Interviewer: What is the starting design, and how does it sit? It is a 122-residue nanobody against a thioredoxin from Coriobacteriales, with each chain numbered sequentially rather than by an antibody scheme.

The target sequence is: MHLRELAPGEQLEDIIASSPLALLQFGTQSCAPCGALHQKIDSWLDEREKTPGHLPLAAVYISLDEHPALAAQADVLSAPTLRFYAEGQLWAEAKGYFSLEAFLGRAERAEQILQEGTASQTR

The starting nanobody is: QVQLVESGGGSVQAGGSLRLSCAASGSISNIISTGWYRQAPGKQRELVAAIYRGGVTIYADFVKGRFTISRDNAKNTVYLQMNSLKPEDTAVYYCKARVFPEGSRFKPVAYWGQGTQVTVSS

In silico complex, binder last:
């Protein structure tokens, strides 16, 4: 599993509404760390996919160069910016200088909270 | 605003089947997901299944392939097909929709139906 590129005409709302969880990376061509960040997120997504019990997650890369109107609409002023949504709600955002580990930890916590609300009463 | 009306509940013997319907009306283009929840006497309300825009579905572990959630976009109705019913499935079943209200892109709100009783006797 990897971050897919935003499709032509696709709206952020549609991505956030498509799945219980959504992970968005906003980037630019001039953003030196964006490539490495993308690869680290893809590795995390791969490990997550191999681990059973995870909820469905939409993972999308948004090029701010290719979608400047979305930057303004989403109030994204810098790259890289990461956002994690659960059930349509923004749970975590990272921009500027940040720890990817801390961000992904918040994302994993949001999933745990959702799954606690769906836990089986029987085996 | 969204209104949800459940139907299809009732009594069946163990091993039987029921199909629940949740008909949505109002500002239905703003719905991001629709789900079925249940509450048995003395228990907390719990998720059974949910369907998202684009057709992604999730199920609680206790479903174990017995229930299927689906959506008919032409009728604005979400269904829960319940097969191989057990007495433990006895509960009031509620439909819930999460929506982005107008002017609130990323702050979803929830609407609930009134519930429909499902009773499974051994």
């Amino acid at each position: 599993m990897h971050l897919r590129e935003l499709a032509p005409g696709e709206q952020l709302e549609d991505i956030i509404a498509s799945s219980p969880l959504a992970l968005l990376q906003f980037g630019t061509q001039s953003c030196a760390p964006c490539g490495a960040l993308h690869q680290k997120i893809d590795s995390w997504l791969d490990e997550r996919e191999k681990t059973p019990g995870h909820l469905p997650l939409a993972a999308v890369y948004i090029s701010l160069d290719e979608h400047p109107a979305l930057a303004a609409q989403a109030d994204v002023l810098s790259a890289p910016t990461l956002r994690f949504y659960a059930e349509g709600q923004l749970w975590a955002e990272a921009k500027g200088y940040f720890s990817l580990e801390a961000f992904l930890g918040r994302a994993e916590r949001a999933e745990q909270i959702l799954q606690e609300g769906t836990a089986s009463q029987t085996r | 605003q969204v209104q949800l009306v459940e139907s299809g509940g009732g009594s069946v013997q163990a091993g039987g089947s029921l199909r629940l319907s949740c008909a949505a009306s109002g500002s239905i283009s703003n719905i991001i997901s629709t789900g079925w929840y249940r509450q048995a006497p003395g228990k907390q309300r719990e998720l059974v299944a949910a369907i998202y825009r684009g057709g992604v579905t999730i199920y609680a572990d206790f479903v174990k392939g017995r229930f299927t959630i689906s959506r008919d976009n032409a009728k604005n109705t979400v269904y829960l097909q319940m097969n191989s019913l057990k007495p433990e499935d006895t509960a009031v079943y509620y439909c819930k929709a999460r929506v982005f209200p107008e002017g609130s892109r990323f702050k979803p709100v929830a609407y609930w139906g009134q519930g429909t009783q499902v009773t499974v006797s051994s």

Designer: The structures and binding effects are all computed, not measured, and may be mistaken. The nanobody covers a target helix carrying Glu13, Asp14, Ile16 and Ala17, and a nearby loop carrying Glu87 and Gly88. In CDR1, Ile32 rests on target Ala17. In CDR2, Tyr52 hydrogen-bonds to target Glu87, Arg53 pairs with the helix's two acids, and Val56 and Ile58 lie against target Pro56. In CDR3, Arg98 forms a salt bridge with target Glu87, while Phe100, Phe106 and Pro108 supply nonpolar contacts.

Interviewer: What does p.Pro101Ile/p.Glu102Pro/p.Ser104Arg do in CDR3?

Designer: Predicted binding is stronger, and this variant becomes the incumbent, the design to beat. None of these positions holds a lasting contact with the target, before or after. Moving a proline and removing a negative charge might alter the loop's shape or electrostatics, but no single substitution can be credited.

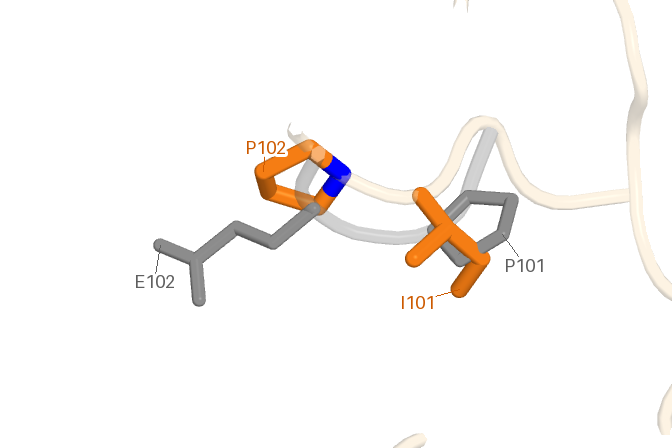
Close-up of p.Pro101Ile/p.Glu102Pro, with old side chains gray and new ones orange; target residues, blue in these close-ups, are too distant to appear here. In every panel, a dashed line is a polar contact in that particular model; the description keeps to bonds found in a majority of the models.

Interviewer: And p.Val56Pro, in CDR2?

Designer: Predicted binding is much weaker. The binder's Val56 lies against the target's Pro56, whereas the variant has no reliable predicted placement, so its contacts cannot be read. Proline restricts the backbone and lacks an amide hydrogen, which may disturb CDR2. Valine stays.

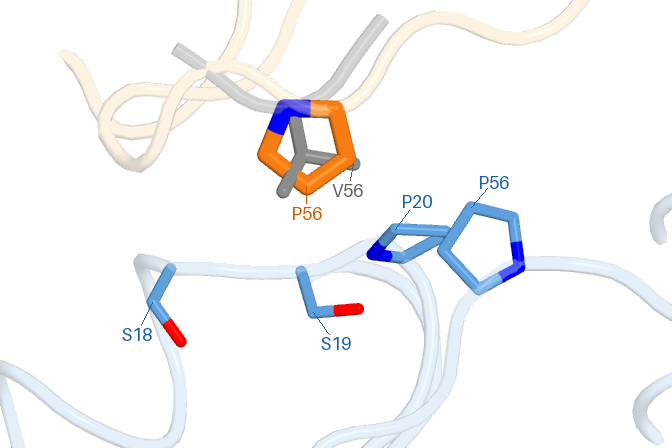
Close-up of p.Val56Pro with target Ser18, Ser19, Pro20 and Pro56.

Interviewer: What about adding a hydroxyl in CDR3, with p.Phe100Tyr?

Designer: Predicted binding is essentially unchanged, so the incumbent keeps phenylalanine. Both rings touch target Glu13 and Gly88, and tyrosine adds a hydrogen bond to the Gly88 backbone. That bond may only repay the cost of taking the hydroxyl out of water.

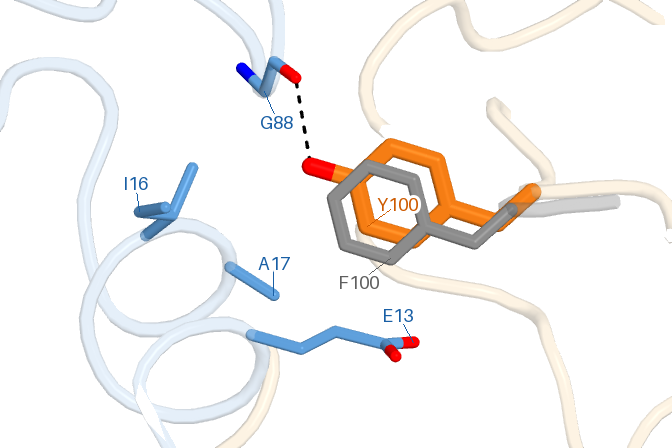
Close-up of p.Phe100Tyr with target Glu13, Ile16, Ala17 and Gly88.

Interviewer: How does p.Ile32Met fare in CDR1?

Designer: It gives stronger predicted binding and is carried forward. Isoleucine touches only target Ala17, while methionine also reaches Glu87 and Gly88. The binder's Phe100 gains contact with Ala17 too, although its Arg98 loses a hydrogen bond to the Glu87 backbone. I infer that the long, flexible side chain fills the space between the target's helix and loop better.

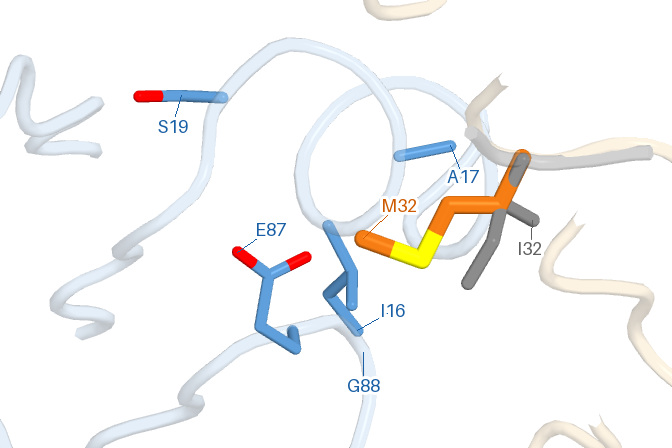
Close-up of p.Ile32Met with target Ile16, Ala17, Ser19, Glu87 and Gly88.

Interviewer: What happens with p.Met32Val at the same position?

Designer: Predicted binding becomes far weaker, and methionine stays. Valine reaches only target Ala17, and the binder's Phe100 loses its own contact with that residue. The binder's Arg98 recovers its backbone hydrogen bond, apparently without compensating. A short, branched side chain probably leaves the space underfilled.

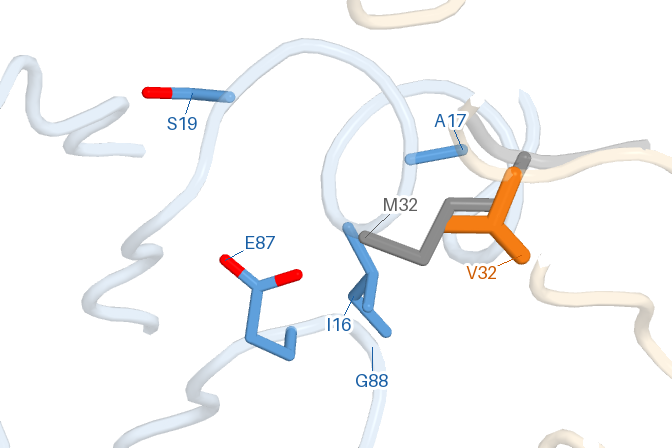
Close-up of p.Met32Val with target Ile16, Ala17, Ser19, Glu87 and Gly88.

Interviewer: And p.Thr34Met, also in CDR1?

Designer: There is no appreciable change in predicted binding, so threonine remains. Neither side chain engages the target consistently, and the extra length seems to find nothing to hold.

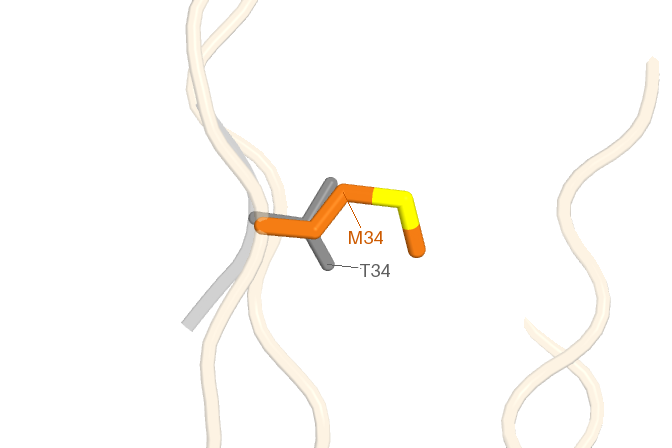
Close-up of p.Thr34Met, with no target residue near enough to draw.

Interviewer: What comes of p.Pro108Thr in CDR3?

Designer: Predicted binding stays about level, and the substitution is not kept. Threonine preserves proline's contacts with target Gly88 and Gln89 and adds a hydrogen bond to the Glu87 backbone. The binder's framework Leu47 also gains a backbone hydrogen bond with target Thr118. Losing proline's rigidity might offset these additions.

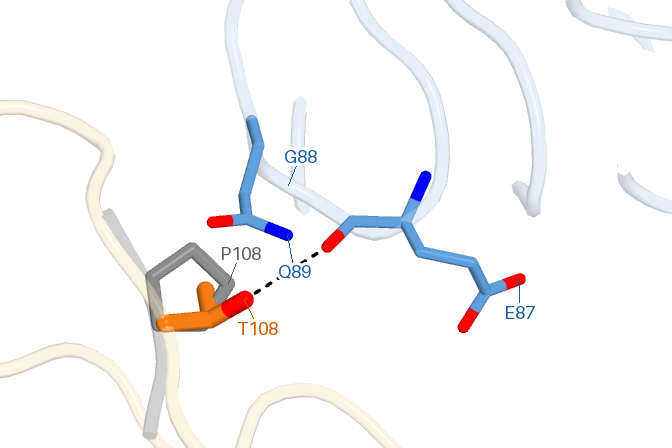
Close-up of p.Pro108Thr with target Glu87, Gly88 and Gln89.

Interviewer: What about removing a hydroxyl in CDR2, with p.Tyr52Phe?

Designer: The prediction is for much weaker binding, so tyrosine stays. Phenylalanine still lies along target Ser18, Ser19 and Pro20, but both the hydrogen bond and the contact with Glu87 disappear. Elsewhere in the binder, Phe100 loses target Ala17 and Arg53 gains contact with Glu13. The hydroxyl is the only chemical difference, which suggests that its bond to the acid anchors this region.

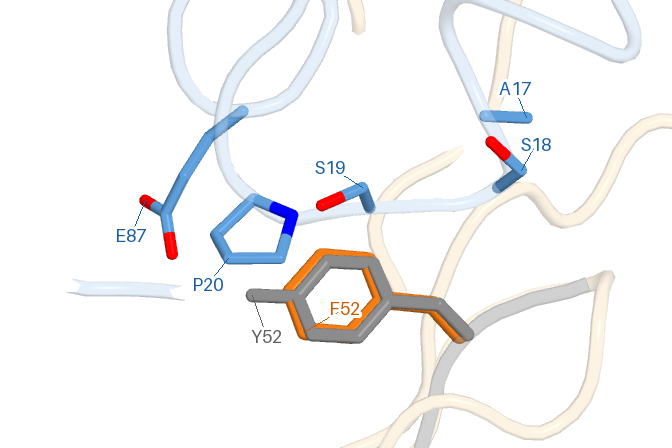
Close-up of p.Tyr52Phe with target Ala17, Ser18, Ser19, Pro20 and Glu87.

Interviewer: How does its neighbor respond to p.Arg53Leu?

Designer: Predicted binding is weaker, and the incumbent stands. Leucine still touches target Asp14 and Ala17 and keeps the backbone-to-backbone hydrogen bond with Ala17, but cannot form arginine's salt bridges to Glu13 and Asp14. The binder's Phe100 also trades target Ala17 for Ile16. This acidic stretch of helix appears to favor a positive partner.

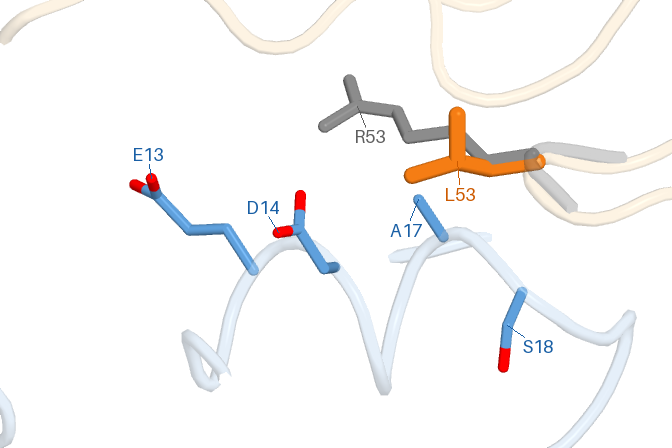
Close-up of p.Arg53Leu with target Glu13, Asp14, Ala17 and Ser18.

Interviewer: What does p.Ala110Asp do in CDR3?

Designer: With it, predicted binding is stronger, making this the new incumbent. Neither alanine nor aspartate makes a persistent target contact. The binder's Arg98 exchanges its salt bridge with target Glu87 for a hydrogen bond to that residue's backbone. The new charge may influence Arg98 or the loop's shape, but the contacts do not settle the cause.

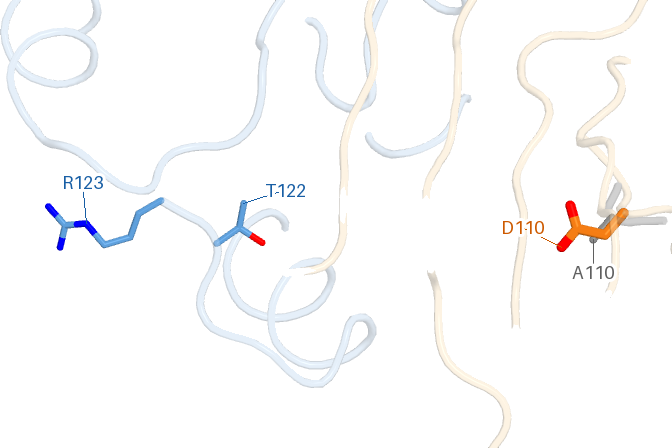
Close-up of p.Ala110Asp with target Thr122 and Arg123.

Interviewer: And p.Met32Leu, back in CDR1?

Designer: Weaker binding is predicted, so methionine is retained. Leucine reaches target Ala17 and Glu87 but misses Gly88, and the binder's Phe100 loses Ala17. Leucine is similar in size to methionine, so reach and shape seem to matter beyond nonpolar bulk.

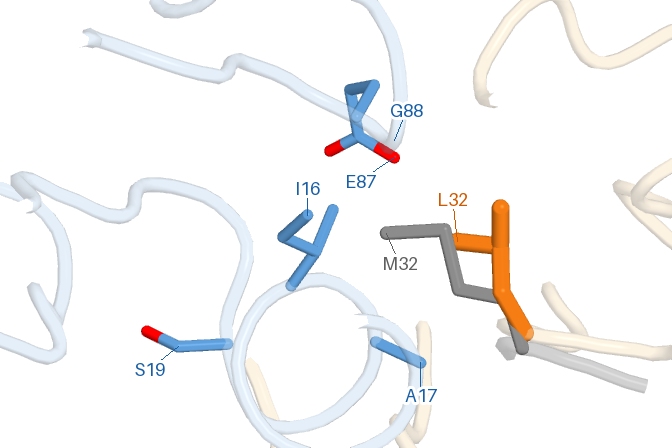
Close-up of p.Met32Leu with target Ile16, Ala17, Ser19, Glu87 and Gly88.

Interviewer: What about the combination p.Met32Ile/p.Arg104Glu/p.Pro108Thr?

Designer: Together they make predicted binding weaker, and none is adopted. Ile32 touches only target Ala17, giving up Glu87 and Gly88, and the binder's Tyr52 loses target Ser18. Thr108 keeps proline's contacts and adds a hydrogen bond to target Gln89, while position 104 stays off the target with either charge. Losing methionine fits the earlier pattern, but the charge reversal could contribute too.

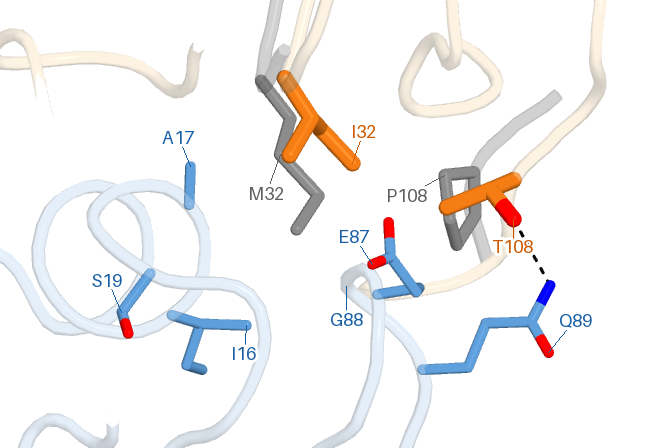
Close-up of p.Met32Ile/p.Pro108Thr with target Ile16, Ala17, Ser19, Glu87, Gly88 and Gln89.

Interviewer: How does p.Arg105Lys compare, in CDR3?

Designer: It leaves predicted binding much as it is, so arginine stays. Arginine only grazes target Ala74 and Asp75. Lysine forms a salt bridge with Asp75 and a hydrogen bond to the Gln73 backbone, and the binder's Tyr37 gains contact with target Gln121. These interactions may be too exposed to water to add much.

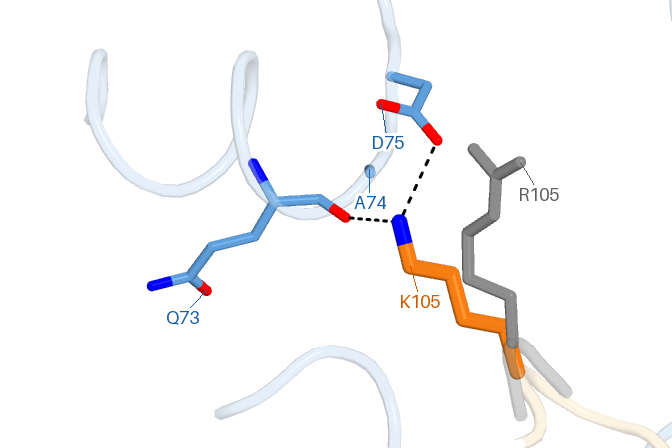
Close-up of p.Arg105Lys with target Gln73, Ala74 and Asp75.

Interviewer: What does an aromatic ring do in CDR2, with p.Arg53Tyr?

Designer: Predicted binding is far weaker, and arginine is kept. Tyrosine touches target Asp14 and Ala17 and preserves the backbone hydrogen bond, but the salt bridges to Glu13 and Asp14 go, as with leucine. The binder's Arg98 regains its salt bridge with target Glu87, to no evident rescue. Lost charge pairing plausibly explains both results at position 53, though the contacts do not show why this drop is larger.

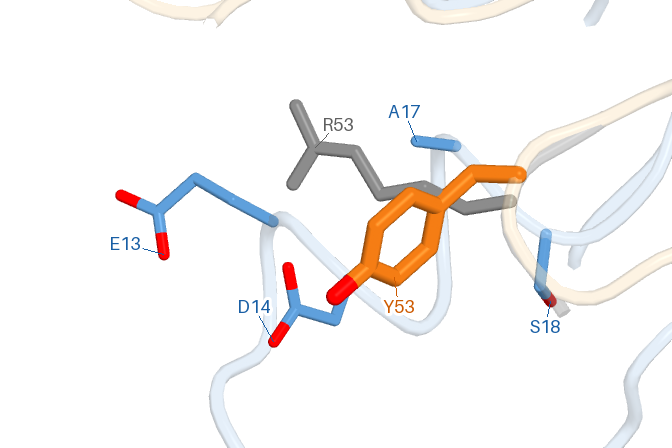
Close-up of p.Arg53Tyr with target Glu13, Asp14, Ala17 and Ser18.

Interviewer: And p.Met32Ile/p.Val99Pro/p.Pro108Thr?

Designer: This variant has weaker predicted binding, so the incumbent holds. The nanobody shifts on the target: Ile32 touches target Ala17 and Glu87 but not Gly88, Thr108 merely brushes Gln89, and position 99 remains out of contact. The binder's Arg53 loses both salt bridges, and its Tyr52 loses target Ser18. New links form from binder Arg98 to target Glu87, Phe100 to Ile16, and Gly103 to Leu90, but seem not to compensate. Proline may reshape CDR3, though the three effects cannot be separated.

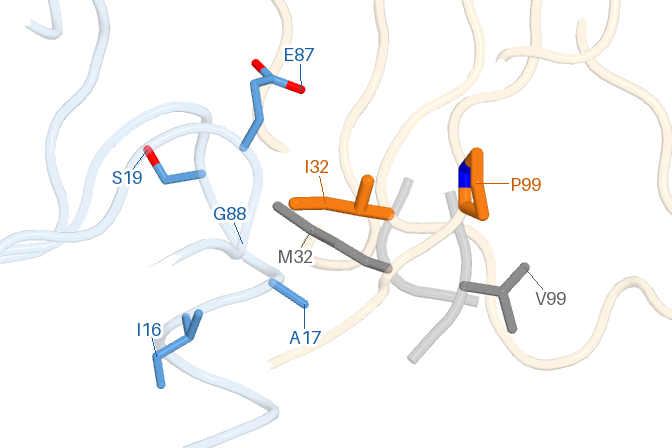
Close-up of p.Met32Ile/p.Val99Pro with target Ile16, Ala17, Ser19, Glu87 and Gly88.

Interviewer: Which design is best overall?

Designer: The one carrying p.Ile32Met/p.Pro101Ile/p.Glu102Pro/p.Ser104Arg/p.Ala110Asp. Its predicted binding is far stronger than the starting design's, and its interface is modelled with confidence.

Its sequence is: QVQLVESGGGSVQAGGSLRLSCAASGSISNIMSTGWYRQAPGKQRELVAAIYRGGVTIYADFVKGRFTISRDNAKNTVYLQMNSLKPEDTAVYYCKARVFIPGRRFKPVDYWGQGTQVTVSS

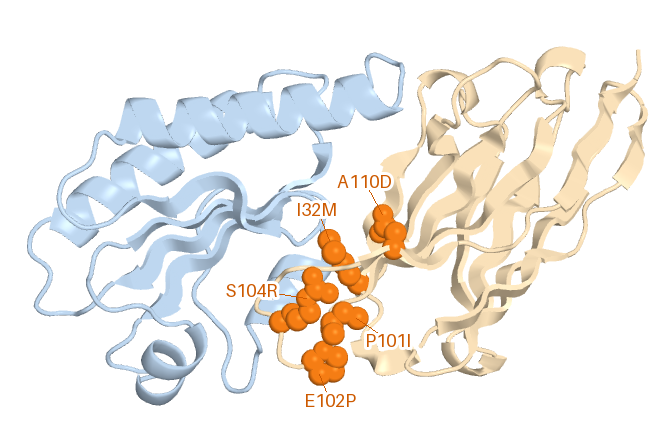
The whole final complex, with the target pale blue, the binder pale orange, and side chains that differ from the start shown as orange spheres.

Interviewer: So what does this target want from a binder?

Designer: The predictions favor a long, flexible, nonpolar side chain at binder position 32, where methionine spans target Ala17, Glu87 and Gly88. They favor tyrosine at 52, with its hydroxyl bonded to target Glu87, and positively charged arginine at 53, facing target Glu13 and Asp14.

Around these, the binder's Val56 and Ile58 cover target Pro56, Arg98 meets Glu87, and the rings of Phe100 and Phe106 lie against the helix. Position 100 tolerates tyrosine, and position 108, beside target Gly88 and Gln89, takes proline or threonine. The predictions also favor Asp110 and the combination of Ile101, Pro102 and Arg104, although none holds the target directly.

They argue against branched side chains at binder position 32, removing the hydroxyl at 52, neutral replacements at 53 and proline at 56. Extra polar contacts at 100, 105 or 108 bring no clear predicted gain, so a new hydrogen bond is not enough reason to keep a substitution.